Tuning a nanobody against a Vibrio peptidase C39 domain

The target is a peptidase C39 domain-containing protein from Vibrio: MVRIGAQGMNLKQVMELASRIRLIARAVQCEIEELDQLTLPCIIHWDLNHFVVLTKVCNGKVDINDPAQGKRQLSTIEFARCFTGIALELPPQ

The starting nanobody, numbered sequentially along its chain: EVQLVESGGGLVQPGGSLRLSCTTSTSSYLIVMTGWYRQAPGKQRELVASIISSGRTDYADSMKGRFTISRDNARNTVFLEMNNLTTEDTAVYYCNAQLLGRDLGTYDYWGQGTQVTVSS

Structure prediction before any mutation:
């Protein structure tokens, strides 16, 4: 997994990373009740125009890594307000 | 590449019911949100109801309780159940889909509309 926010990435590198995600990721539709079925970590669609990394789902709490805001822990209710239902699962190494 | 097909409109008496359907066909896009909008003559298009991929629904205040949005994910079909219709519900109803492309961009598509007429 490439760390988000690395300095020194040029435009070509950013486009290549995005292209690799689109080529290797499995896009799934996921309801809140199905979050525990996702292969983690995964990329999730957020607020219709943003993407964050979902890292953990446990005991009614959800951990995300937001490139704009950093690491956050949310309740399922808070999560549901922003999660659109689209997840991009990455193949296991 | 993307097609939205609406059906189920028609003429109905006041107090009646209709079920609208919208089927979205796409091979390359993910359906993020599907919604129903309506436009009466001389009025602005307004949201009726929407359903997002996660299952969350949203209704315009005036439609809540009379209209129900639902979906069949296997067929990429979204339904609008409209009950207790009045003449003020007469409008062209449009299906809208927000799709996520492989470039991770969002794209809007609209159906051609289906007429609903509530009249004695």
């Amino acid at each position: 997994m490439v760390r988000i926010g690395a300095q020194g990435m040029n435009l070509k590198q950013v486009m290549e990373l995005a292209s690799r995600i689109r080529l290797i990721a499995r896009a799934v539709q996921c309801e809140i009740e199905e979050l525990d079925q996702l292969t983690l970590p995964c990329i999730i669609h957020w607020d219709l125009n943003h993407f964050v990394v979902l890292t953990k789902v446990c005991n009614g709490k959800v951990d995300i890594n937001d490139p704009a805001q950093g690491k956050r822990q949310l309740s399922t209710i808070e999560f549901a307000r922003c999660f659109t239902g689209i997840a991009l699962e990455l193949p296991p190494q | 590449e993307v097609q939205l097909v609406e059906s189920g409109g028609g003429l109905v008496q006041p107090g009646g019911s209709l079920r609208l359907s919208c089927t979205t066909s796409t091979s390359s896009y993910l359906i993020v949100m599907t919604g129903w909008y309506r436009q009466a003559p001389g009025k602005q298009r307004e949201l009726v109801a929407s359903i997002i991929s996660s299952g969350r629904t949203d209704y315009a205040d005036s439609m809540k309780g009379r209209f129900t949005i639902s979906r069949d994910n296997a067929r990429n079909t979204v339904f609008l159940e409209m009950n207790n219709l009045t003449t003020e519900d007469t409008a062209v109803y449009y299906c809208n889909a927000q799709l996520l492309g492989r470039d991770l961009g969002t794209y809007d598509y609209w159906g051609q509309g289906t007429q609903v007429t509530v009249s004695s």

Every structure and outcome here comes from a computational model and is a prediction, unchecked by experiment.

What does D103S do in the nanobody's CDR3? The variant is predicted to bind more weakly. D103 only grazes the target's R22, and with serine the model finds no reliable binding pose. The lost negative charge may have complemented that arginine. The starting design remains the template, the best design so far.

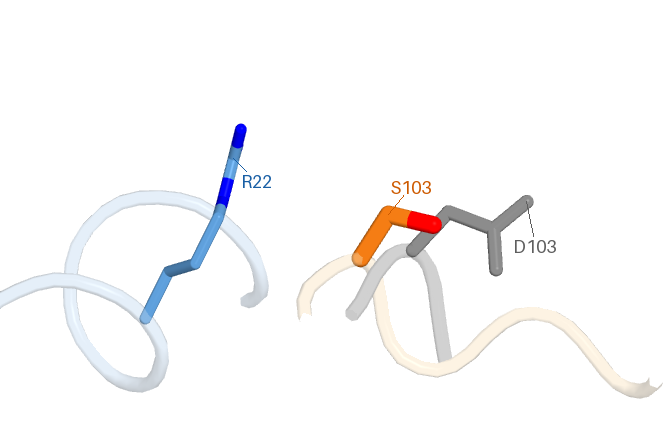
D103S beside the target's R22, with the old side chain in gray, the new one in orange and target residues in blue. Dashes in these pictures mark polar contacts in a single prediction; only those that persist from model to model count as bonds in the text.

How does S53R fare in CDR2? It brings a predicted loss. The nanobody's S53 hydrogen bonds through its backbone to the target's Q29 and to the backbone of T84, and rests against G85 and I86. Arginine leaves the pose uncertain, perhaps because it is too long for such close quarters.

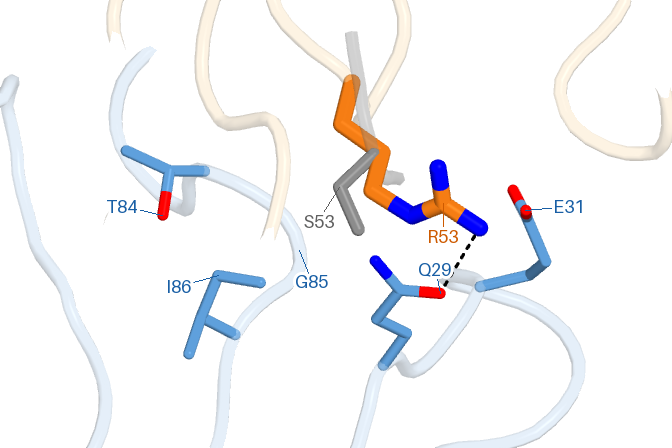
S53R with the target's Q29, E31, T84, G85 and I86.

And S53N, at the same position? The modelled interface deteriorates, again without a dependable pose. Asparagine is neutral and much shorter than arginine, but may still be too large or polar beside the target's G85 and I86.

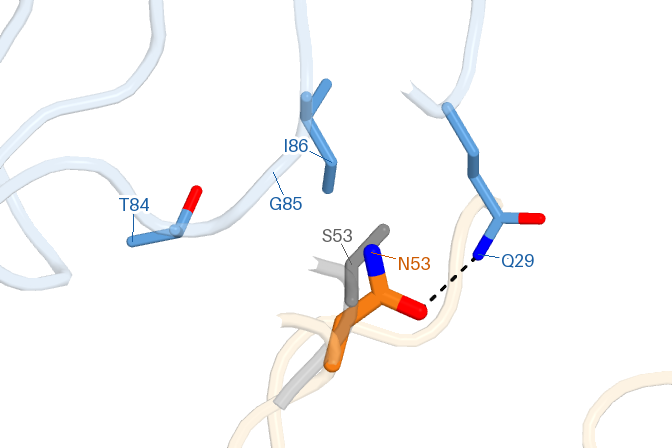
S53N with the target's Q29, T84, G85 and I86.

What happens with I52G+S53P+S54G? The predicted loss is large, and the pose is uncertain. In the template, I52 lies against the target's L48 and T84, while S53 and S54 both make backbone hydrogen bonds with T84. Glycines remove side chains and loosen a loop, and proline has no backbone NH to donate, so any of the three could disturb this pairing.

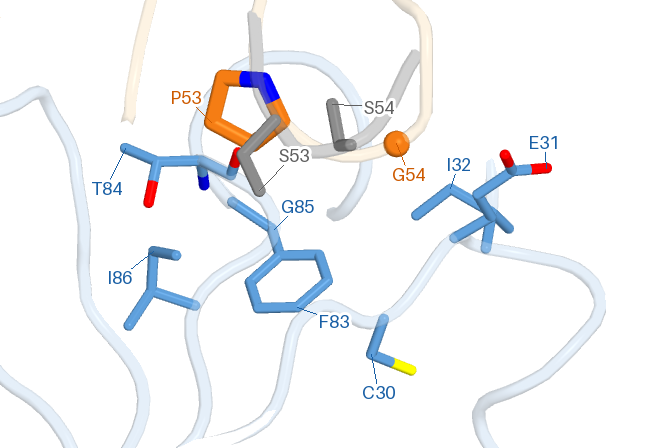
S53P and S54G, laid onto the template's pose, near the target's F83, T84, G85 and I86.

What about S54R alone? This variant is predicted to bind far more weakly. Serine holds its backbone against that of the target's T84, whereas with arginine the model cannot place the nanobody with confidence. A long, charged side chain may be hard to fit while keeping that bond.

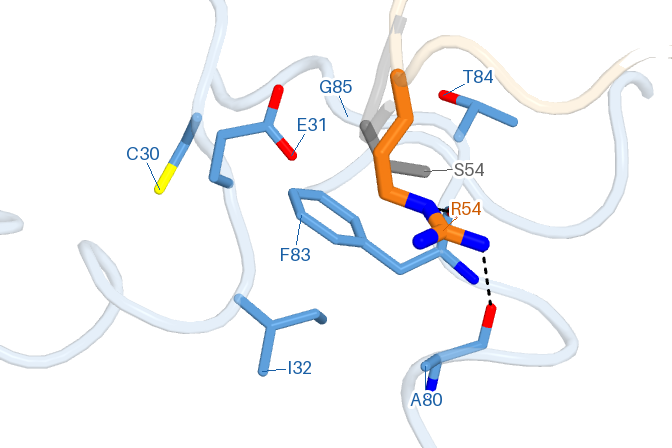
S54R among the target's E31, I32, A80, F83 and T84.

How does I52R+S53D+D103G turn out? The modelled interface deteriorates sharply, with no trustworthy pose. Two charges arrive where CDR2 met the target's L48, T84 and I86, and the acid near its R22 disappears. Burying charge is costly, though these effects cannot be separated.

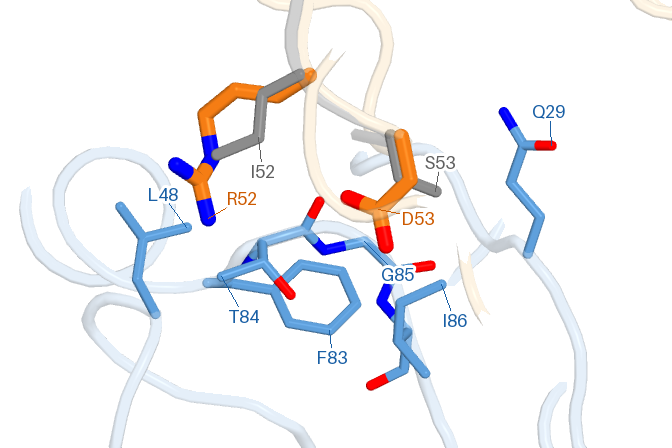
I52R and S53D, laid onto the template's pose, with the target's Q29, L48, T84 and I86.

What comes of I31Y+L100I+L104F, spanning CDR1 and CDR3? A large predicted loss, and an unsettled pose. The nanobody's I31 only brushes the target's I86, but L100 and L104 both sit against its F51, with L104 also reaching L88. The replacements are largely hydrophobic too, so shape or bulk may be the trouble.

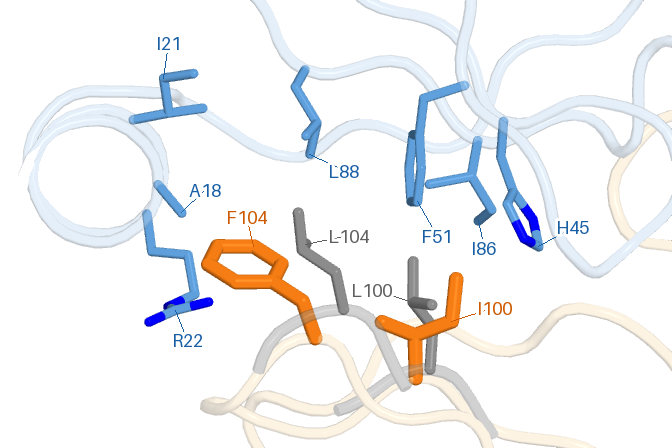
L100I and L104F, laid onto the template's pose, with the target's I21, F51, I86 and L88.

What does S53A do? It is predicted to bind more tightly. Alanine keeps the backbone hydrogen bonds to the target's Q29 and T84, still touches G85 and I86, and now also packs against Q29. Those bonds never used the serine hydroxyl, and a methyl group probably suits this snug spot better. S53A enters the template.

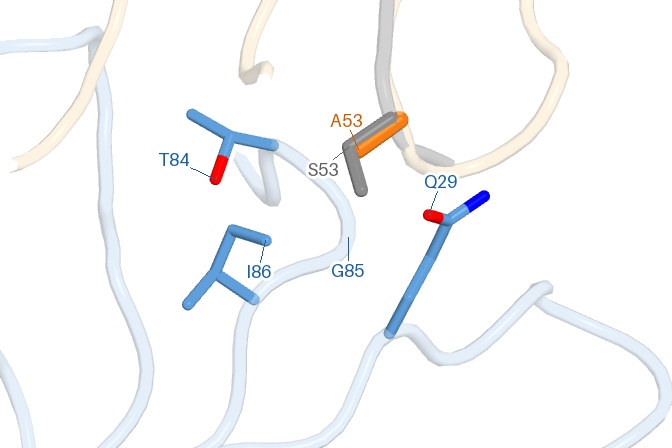
S53A with the target's Q29, T84, G85 and I86.

How does the new template take S54K+T106N? Predicted binding is much weaker, and no pose is convincing. Both positions made hydrogen bonds to the target's backbone, S54 at T84 and CDR3's T106 at L48. Lysine may crowd the site as arginine seemed to, but the threonine change could also contribute.

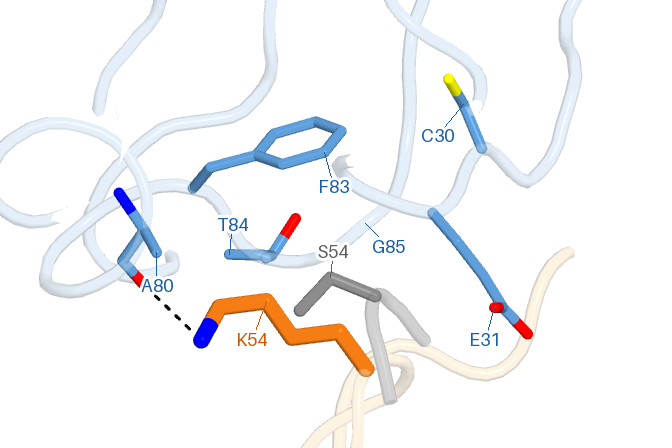
S54K near the target's E31, A80, F83 and T84.

What is the effect of I52S+S54Q+R102W? The modelled interface deteriorates badly. Q54 keeps the backbone bond with the target's T84, packs against I32, F83 and G85, and hydrogen bonds to the backbones of A80 and F83. The nanobody's V32 also reaches the target's L48. However, S52 scarcely meets T84, where isoleucine packed, and W102 leans on the target's I21 and R22 without the backbone hydrogen bond that R102 made to R22. Those losses may outweigh the additions, but the contacts alone do not explain so large a drop.

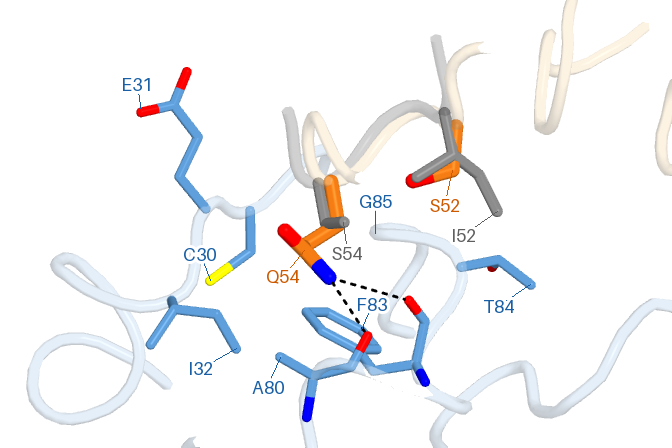
I52S and S54Q with the target's I32, A80, F83, T84 and G85.

Where does I52L+R56V lead? To a predicted gain. Leucine rests on the target's T84 as isoleucine did. R56 had hydrogen bonded to the backbones of the target's A80 and R81, while valine only skims I32 and A80, and the nanobody's S54 now packs against that I32. A shorter residue at 56 may let CDR2 settle closer, although neither change is tested alone. Both join the template.

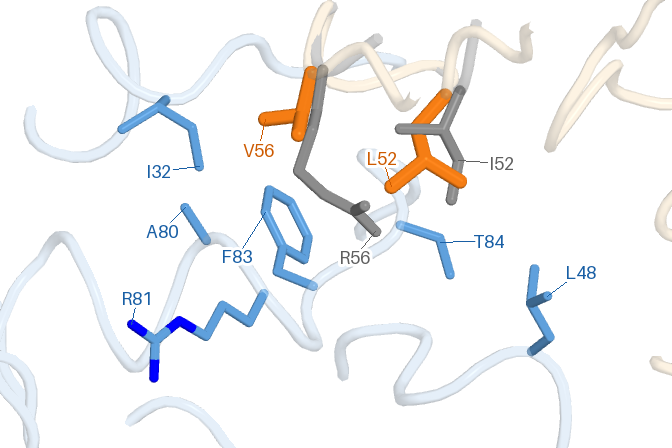
I52L and R56V with the target's I32, A80, R81 and T84.

What does L30I+Q98K+G105E bring? The modelled interface improves. In CDR1, isoleucine keeps leucine's contact with the target's I86. In CDR3, K98 lies against the target's L48, which glutamine hardly reached, plausibly using the greasy stem of its side chain. Position 105 makes no lasting target contact before or after. Elsewhere, R102 gains packing on the target's R22, while S54 loses it on I32. All three changes are carried forward and share the credit.

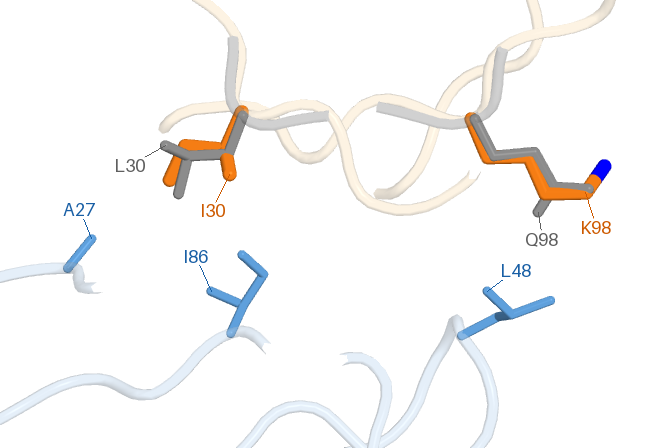
L30I and Q98K with the target's A27, L48 and I86.

How does I30L+M33L+A53G compare? It is predicted to bind more weakly. The leucines at 30 and 33 preserve contacts with the target's I86 and L48, respectively. G53 keeps its backbone hydrogen bonds but loses alanine's packing against the target's Q29, G85 and I86. The nanobody's L100 picks up I86, while R102 stops packing on R22. The missing methyl is a plausible cause, though it is not isolated.

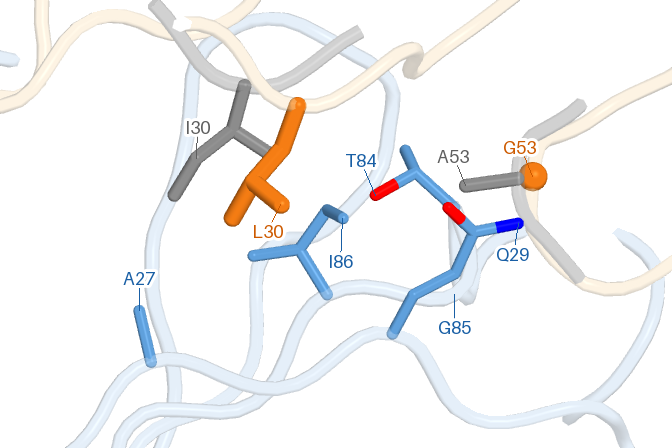
I30L and A53G with the target's A27, Q29, G85 and I86.

What follows from L52N+L100I+D103K? A steep predicted loss, with the pose in doubt. A polar residue replaces the leucine on the target's T84, the side chain against its F51 changes shape, and the charge near its R22 turns positive, which could repel that arginine. Any of these might be responsible.

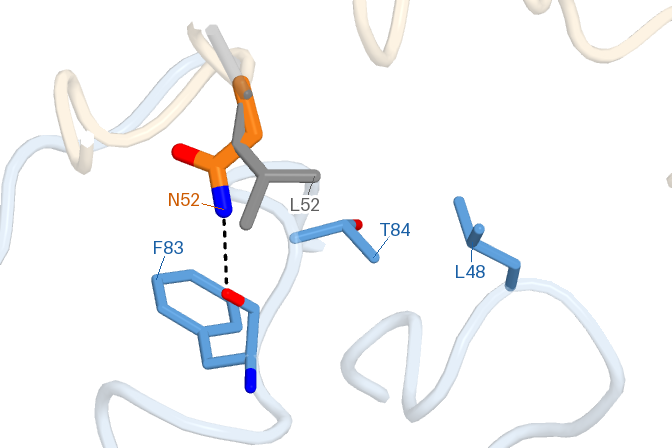
L52N with the target's L48, F83 and T84.

What about A53I+L100S? Binding is predicted to be far weaker, and the model settles on no clear pose. Isoleucine puts a branched side chain where a methyl fitted against the target's Q29, G85 and I86, while serine removes hydrophobic surface from its F51. One site may be overfilled and the other underfilled.

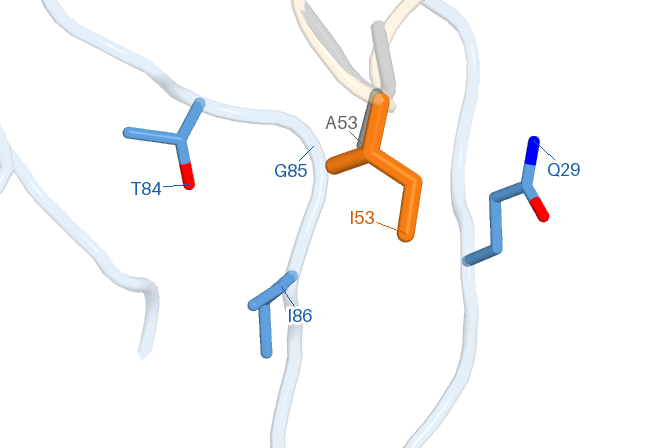
A53I with the target's Q29, T84, G85 and I86.

How does S54M+L100V+L104V fare? The modelled interface deteriorates greatly, and the pose is unreliable. In this template, S54 touches the target's F83 as well as bonding to T84. Both leucines contact the target's F51, and L104 also meets A18 and I21 on a helix. Valines may fall short of that patch, and methionine may crowd CDR2.

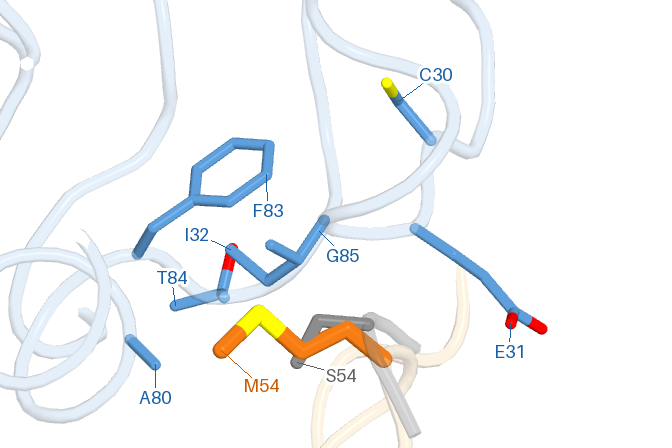
S54M with the target's I32, A80, F83 and T84.

The best design overall carries L30I+I52L+S53A+R56V+Q98K+G105E. It has a confidently modelled interface and is predicted to bind far more tightly than the start: EVQLVESGGGLVQPGGSLRLSCTTSTSSYIIVMTGWYRQAPGKQRELVASILASGVTDYADSMKGRFTISRDNARNTVFLEMNNLTTEDTAVYYCNAKLLGRDLETYDYWGQGTQVTVSS

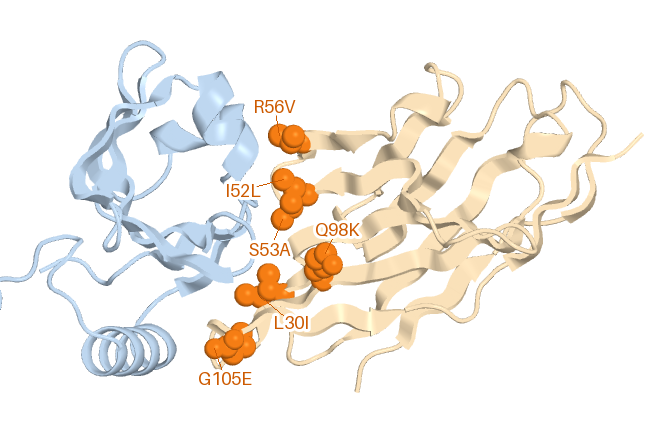
The final complex, with the target in pale blue, the nanobody in pale orange and side chains that differ from the start as orange spheres.

The predictions favor a CDR2 whose backbone pairs with the target's T84 and bonds to its Q29. That goes with alanine at nanobody position 53, serine at 54 and a hydrophobic residue such as leucine at 52, while arginine at 56 appears dispensable. Every variant with a larger residue at 53 or 54, or glycine at either, is predicted to bind more weakly, though most carry other changes too.

In CDR3, the predictions favor leucines at 100 and 104 against the target's F51 patch, although neither is varied alone. They also favor keeping D103 and R102 near the target's R22, and T106 bonded to its L48 backbone. The nanobody's M33 and K98 cover that L48, I30 meets the target's I86, and V32 meets its H45 and T84. The framework's R71, never varied, forms a salt bridge with the target's E31. Above all, the modelled interface rewards a close fit, so avoid adding bulk or charge at positions 52 to 54, even when a longer side chain offers more contacts.